A minibinder against a ketosteroid isomerase-like protein

The target was a ketosteroid isomerase-like protein from Jiangella.

Target sequence: MTENDIVGLARKACSHLEARYQDGQAGITPPRPLDYHPLIDMFAEDGVFKVPCPPGTPVFGGEFRGKDAIKKLFLEDDPDLIEGLVVEKPLEYFCNGDRVVVLTSYAYTIKKTGAIAKGKDIALVLDFADGRISVATEIQDLSEWADAYSQND

Starting binder: SSESARAFRRAALEALFHLIDLYEEAGGTDPQLRRAIGRVANILANDRGGPYPDPAESQAENRRTVAETLARSVGMTPEEIEAVKNARR

In silico complex, binder last:
Amino acid sequence: MTENDIVGLARKACSHLEARYQDGQAGITPPRPLDYHPLIDMFAEDGVFKVPCPPGTPVFGGEFRGKDAIKKLFLEDDPDLIEGLVVEKPLEYFCNGDRVVVLTSYAYTIKKTGAIAKGKDIALVLDFADGRISVATEIQDLSEWADAYSQND
Amino acid sequence: SSESARAFRRAALEALFHLIDLYEEAGGTDPQLRRAIGRVANILANDRGGPYPDPAESQAENRRTVAETLARSVGMTPEEIEAVKNARR
């Protein structure tokens, strides 16, 4: 596949974030719901989603192996953890070979405490094989999460 | 866990090297890539305070050395840094 083809796949996989950015720019409230299906469907059956994190981070700090685990994360676990996700910056895609680094920034509310995280730069690293994501790694400073889940517990 | 913290640093440094490579392939002048390097350097630094070196603000021959200096300042060992450098090949 060409790098142009691979960037196209990455844009499709990140369409939920692109939509949120567009809605924010257009002043649309409430924004479109986060539709994770294009991302989930892009994973290989044995694909892996990774969220490396500092100690004490809850459901995030791990590896989610296989489509069933990835589906559970995005469709079941994520809605219970986060609300009000805003994509603060346009998505930028940087491709070399079969790897795309996607950069954006988030703001959101952590449901457990109501704490607000803003200006959270995100790097999403997508490794492609055979037209599918073999590994996706999300890189974000998750210290607000560690703080939220260590308080008064 | 310390295992998770090491994985975070490895992933962030790997992304940083990837962007530096692209920046240099583009002639070391693309402002979008320059900003991207700064953003990932900030992620790796965990913004815990104090200034940290930005590879994109360095001359070309120094950018990777600056990235490695940053990685060491947040606790990566030389072995971990070398593993990231070799894995990009």

All structures and changes in binding described here were predicted by computer, not measured in a laboratory.

The first trial, p.Phe8Leu + p.Arg39Tyr, sent computed binding far below that of the parent, the best binder so far. Phe8 in helix 1 had rested against target Pro52, Ile139 and Gln140, while Arg39 in helix 2 had formed salt bridges with target Glu92 and Asp121. The variant could not be placed reliably. A smaller hydrophobic side chain and a lost charge were both plausible causes.

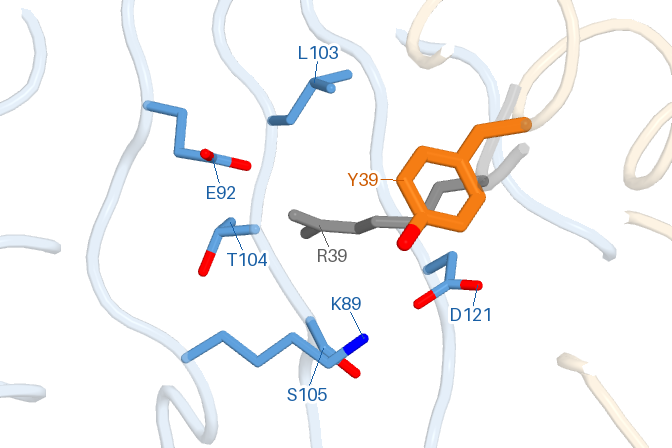
The p.Arg39Tyr site near target Lys89, Glu92 and Asp121, with the old side chain gray, the new one orange and target residues blue. Throughout, dashed lines are the polar contacts of just the one model drawn; only those that persist from model to model count as bonds in the text.

With p.Ala12Val + p.Leu19Phe + p.Gln32Asn, computed binding fell sharply and the pose became uncertain. Ala12 had grazed target Ile139, Leu19 had lain against target Phe94 and Val101, and Gln32 had hydrogen-bonded to target Glu92. The larger residues may have crowded the interface, or the shorter amide fallen out of reach.

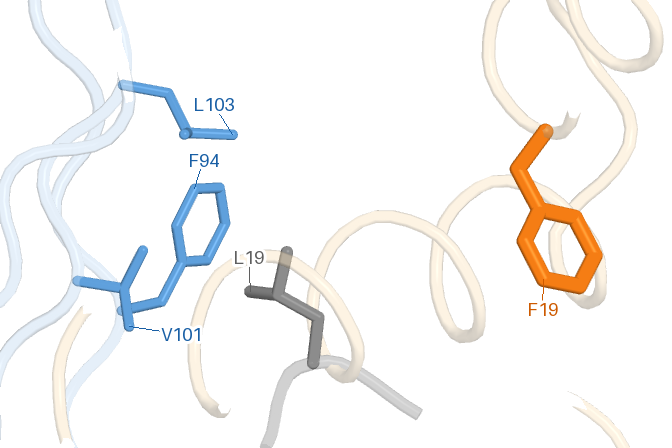
The p.Leu19Phe variant overlaid on the parent's pose, beside target Phe94, Val101 and Leu103.

The pair p.Ser4Ala + p.Leu22Lys also lowered computed binding greatly, leaving no dependable placement. Ser4 had hydrogen-bonded to the backbone of target Cys53, and Leu22 had covered target Phe94, Cys95 and Asn96. Alanine cannot make that side-chain bond, and lysine brought charge to a hydrophobic contact.

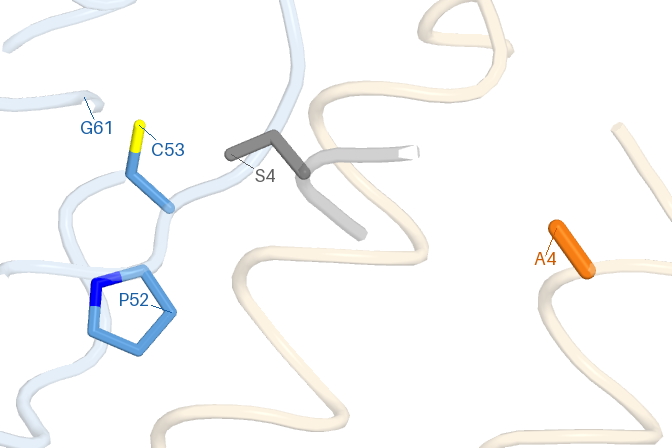
The p.Ser4Ala variant overlaid on the parent's pose, near target Pro52 and Cys53.

On its own, p.Leu22Asn brought computed binding down. Asparagine formed a hydrogen bond with target Asn96 but gave up leucine's packing along the strand. The polar bond was apparently poor payment for the lost nonpolar surface.

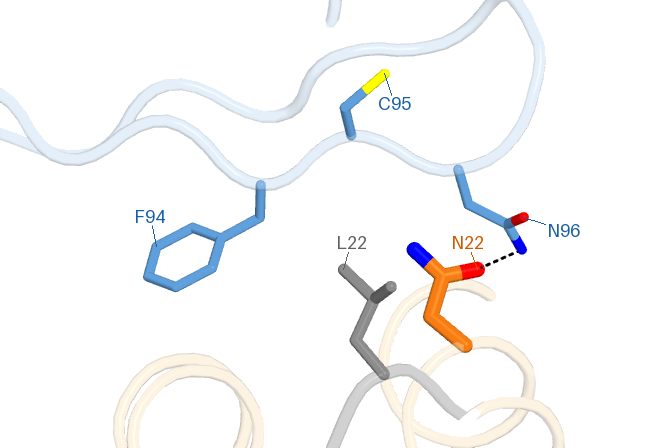
The p.Leu22Asn site beside target Phe94, Cys95 and Asn96.

Computed binding went up with p.Asn42Lys, which became the parent. Asn42 in helix 2 had only brushed target Asp121, and lysine found no steady partner. Elsewhere, binder Glu14 lost its salt bridge with target Arg99. The contacts did not explain the gain.

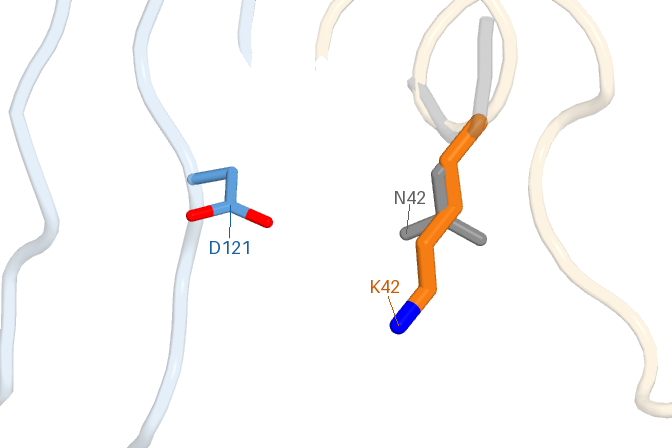
The p.Asn42Lys site near target Asp121.

Next, p.Leu33Ala + p.Arg39Tyr reduced computed binding. Alanine kept little of Leu33's contact with target Phe94. Tyrosine preserved the packing against target Leu103 and the bond to the backbone of target Thr104, but offered only a hydrogen bond to target Asp121 in place of the salt bridges. Binder His18 and Gln32 also lost hydrogen bonds, so the cost may have been spread widely.

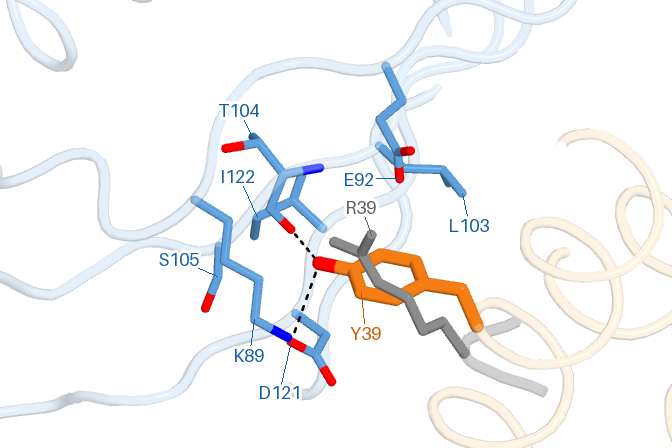
The p.Arg39Tyr site among target Glu92, Leu103, Thr104 and Asp121.

A steep drop in computed binding followed p.Ser4Ala + p.Ala7Val, and the pose was unresolved. Early in helix 1, Ser4 had touched target Cys53 and Ala7 had skimmed target Pro52. Branched valine may have suited the helix or the available space poorly, but it was not tested alone.

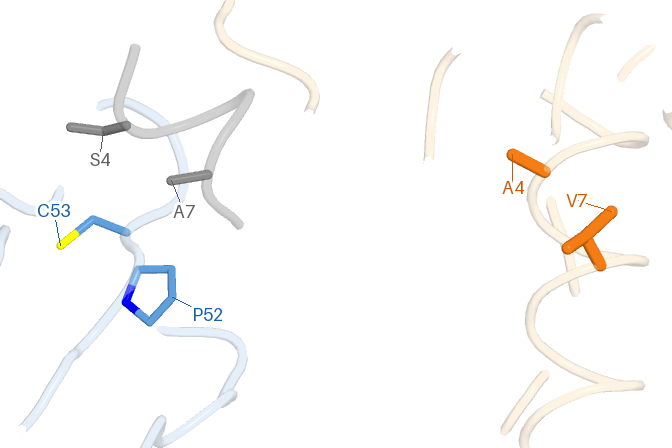
The p.Ser4Ala + p.Ala7Val variant overlaid on the parent's pose, beside target Pro52 and Cys53.

The single substitution p.Gln32Trp drove computed binding far down. Glutamine's hydrogen bond to target Glu92 disappeared, and tryptophan made only glancing contact with target Phe94. This helix 2 position seemed better served by a flexible hydrogen-bond donor than by a large ring.

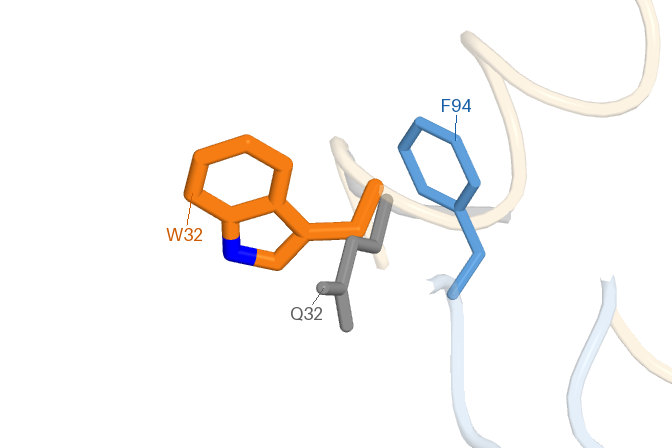
The p.Gln32Trp site near target Phe94, with the parent overlaid on the variant's pose.

Computed binding declined with p.Phe8Ser + p.Arg39Val. Serine scarcely reached the target patch around Pro52 and Ile139 that phenylalanine had covered. Valine touched target Leu103 and Asp121 but could form none of arginine's polar bonds. Salt bridges gained from binder Glu14 to target Arg99 and binder Arg35 to target Glu92 evidently did not compensate.

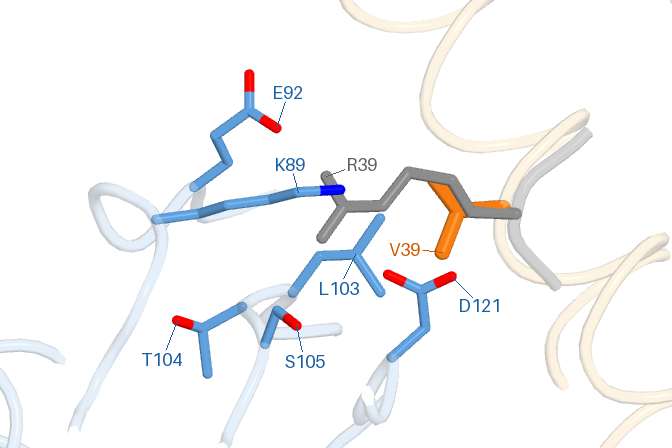
The p.Arg39Val site among target Glu92, Leu103, Thr104 and Asp121.

For p.His18Tyr + p.Gln32Val + p.Ile43Tyr, computed binding was much lower and no trustworthy pose emerged. His18 had hydrogen-bonded to the backbone of target Phe94, Gln32 had bonded to target Glu92, and Ile43 had leaned on target Asp121. Valine could not keep glutamine's bond, and either tyrosine may have been too bulky.

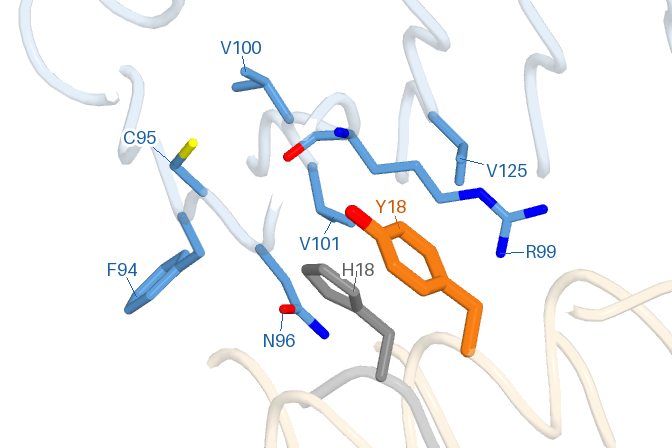
The p.His18Tyr site beside target Phe94, Asn96, Arg99 and Val101.

The combination p.Ser4Asp + p.Ala7Arg + p.His18Leu left computed binding essentially unchanged, and the parent was retained. Asp4 and Arg7 made only faint contacts around target Pro52. Leu18 lost histidine's backbone bond but still lay against target Asn96, Arg99 and Val101, while binder Glu14 regained its salt bridge. The bond therefore seemed dispensable, at least in this combination.

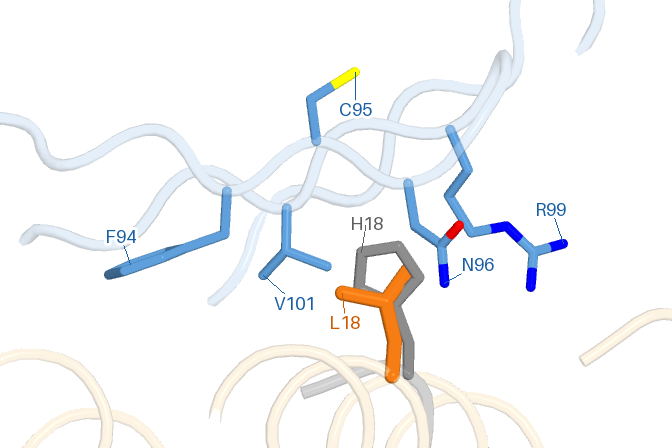
The p.His18Leu site beside target Phe94, Asn96, Arg99 and Val101.

Tested alone, p.Leu19Phe cut computed binding severely. Leucine had fitted against target Phe94, whereas the variant had no reliable placement. Both side chains are hydrophobic, so size or shape was the likely problem, and this substitution could have sufficed to cause the second trial's loss.

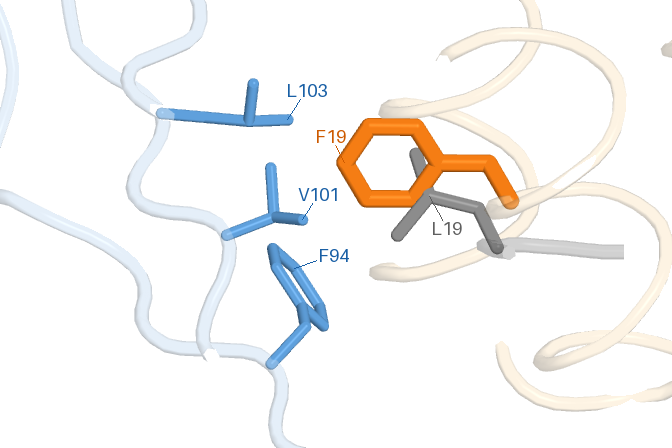
The p.Leu19Phe site beside target Phe94, Val101 and Leu103.

With p.Gly49Leu, computed binding rose, and the variant was carried forward. Neither residue at this loop position made steady contact with the target, although binder Gln32 recovered its packing against target Glu92. Replacing glycine may have restrained the loop, but the contacts gave no clear explanation.

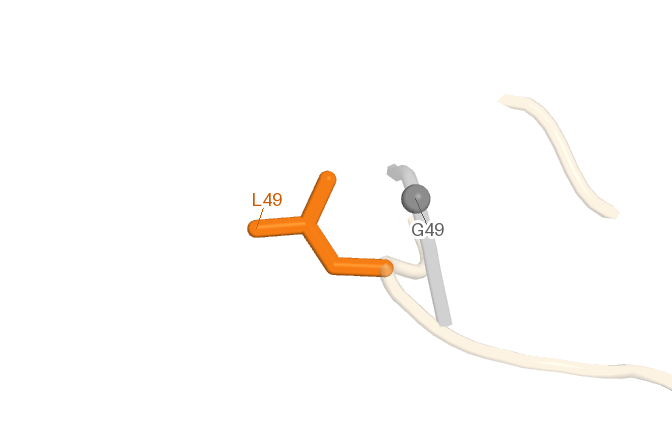
The p.Gly49Leu site, with no target residue near enough to be drawn.

After p.Ala12Phe, computed binding plunged and the pose was in doubt. Alanine in helix 1 had only just touched target Ile139. That light contact probably marked a narrow gap with no room for a ring, a reading also consistent with the earlier variant carrying valine there.

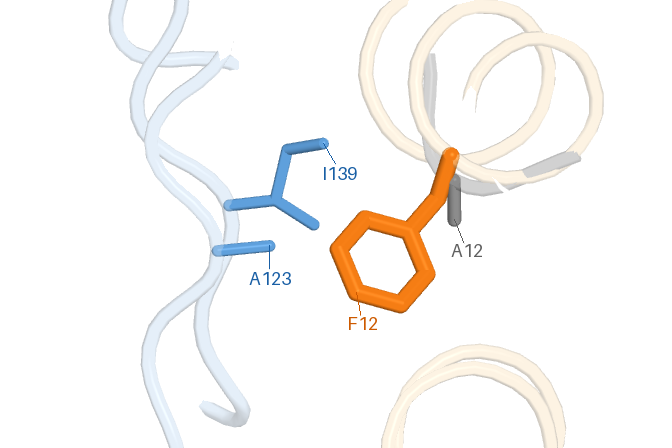
The p.Ala12Phe variant overlaid on the parent's pose, near target Ala123 and Ile139.

The substitutions p.Ser4Ala + p.Asp47Asn raised computed binding and gave a new parent. Ala4 touched target Pro54 as well as Cys53. In the loop, Asn47 hydrogen-bonded to target Asp141, where aspartate had made no steady contact and might have been repelled. Neither could be credited alone, but alanine was tolerated here, shifting suspicion for the earlier losses toward p.Leu22Lys and p.Ala7Val.

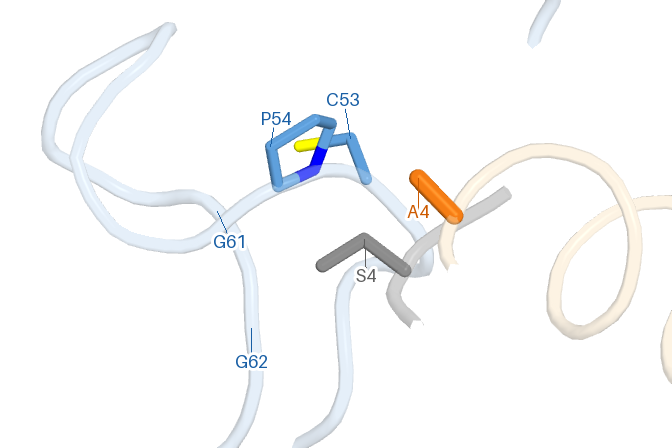
The p.Ser4Ala site beside target Cys53 and Pro54.

Computed binding climbed with p.Lys42Asn + p.Ala71Ser + p.Arg72Glu, and all three were kept, restoring the original residue 42. Neither that position nor the two in helix 3 touched the target steadily, before or after. Binder Phe8 gained contact with target Pro52 and binder Arg89 with target Gly119, while the new bond from binder Asn47 was lost. Any benefit was presumably indirect.

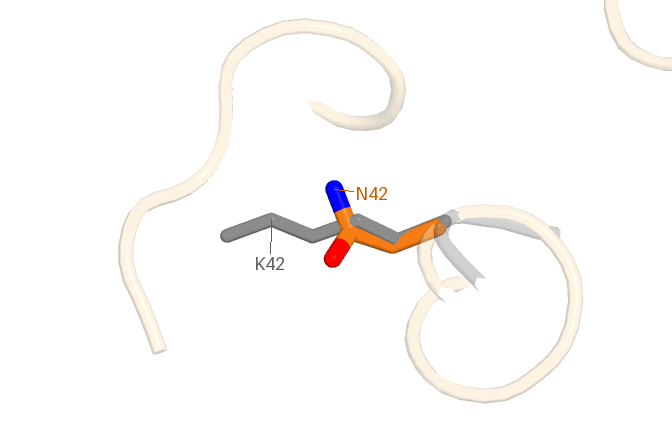
The p.Lys42Asn site, with no target residue near enough to be drawn.

The set p.Glu14Ala + p.Leu22Asn + p.Asn47Lys produced a large fall in computed binding and an indeterminate pose. It removed the acid that had paired with target Arg99, repeated a costly loss of leucine beside target Phe94, and altered a faint contact with target Asp141. The first two changes may have compounded each other.

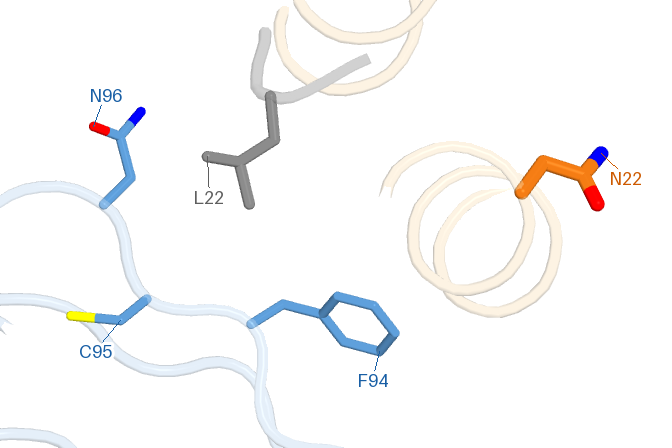
The p.Leu22Asn variant overlaid on the parent's pose, beside target Phe94, Cys95 and Asn96.

With p.Ala15Tyr + p.Gln32Asn + p.Arg48Asp, computed binding dropped heavily and the binder could not be positioned with confidence. Ala15 had sat lightly against target Val101, Val125 and Ile139, and Gln32 had bonded to target Glu92. Loop residue Arg48 had hydrogen-bonded to target Ser143 and formed a salt bridge with target Asp147. Crowding, shortened reach and charge reversal could each have contributed.

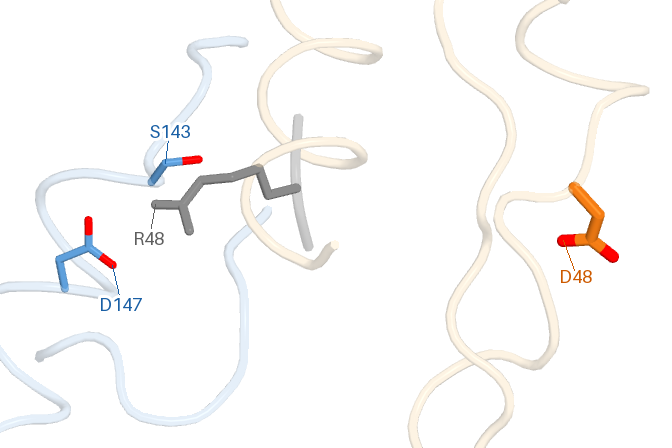
The p.Arg48Asp variant overlaid on the parent's pose, near target Ser143 and Asp147.

The best design differed from the start by p.Ser4Ala + p.Asp47Asn + p.Gly49Leu + p.Ala71Ser + p.Arg72Glu. Its computed binding was far higher, and its interface was predicted with confidence.

Final binder: SSEAARAFRRAALEALFHLIDLYEEAGGTDPQLRRAIGRVANILANNRLGPYPDPAESQAENRRTVAETLSESVGMTPEEIEAVKNARR

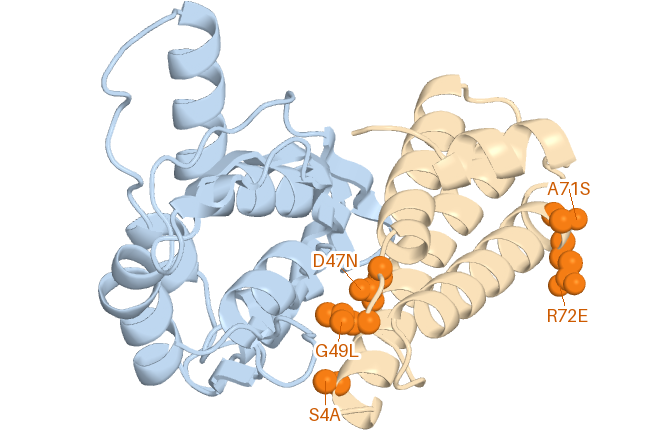
The final complex, with the target pale blue, the binder pale orange and side chains that differ from the start as orange spheres.

The predictions favored a close hydrophobic fit to the target's strands. Binder Leu19, Leu22, Leu33 and Ala36 gathered around target Phe94, binder Val40 met target Leu103, and binder Phe8, Ala11 and Ile43 met target Ile139. Binder position 18 accepted histidine or, in one combination, leucine. Polar partners completed the interface: binder Glu14 with target Arg99, binder Gln32 with target Glu92, binder Arg39 with target Glu92 and Asp121, and binder Arg48 with target Asp147.

The clearest things to avoid in the binder were aromatic rings at positions 12, 19 and 32 and a polar replacement for Leu22. Shrinking Phe8, replacing Arg39 and enlarging Ala15 also looked unfavorable, though only in combinations. The predicted gains came from the margins and beyond, where binder Leu49 ultimately lay against target Pro54 and binder Arg89 paired with target Asp141, while the central side chains stayed as they began.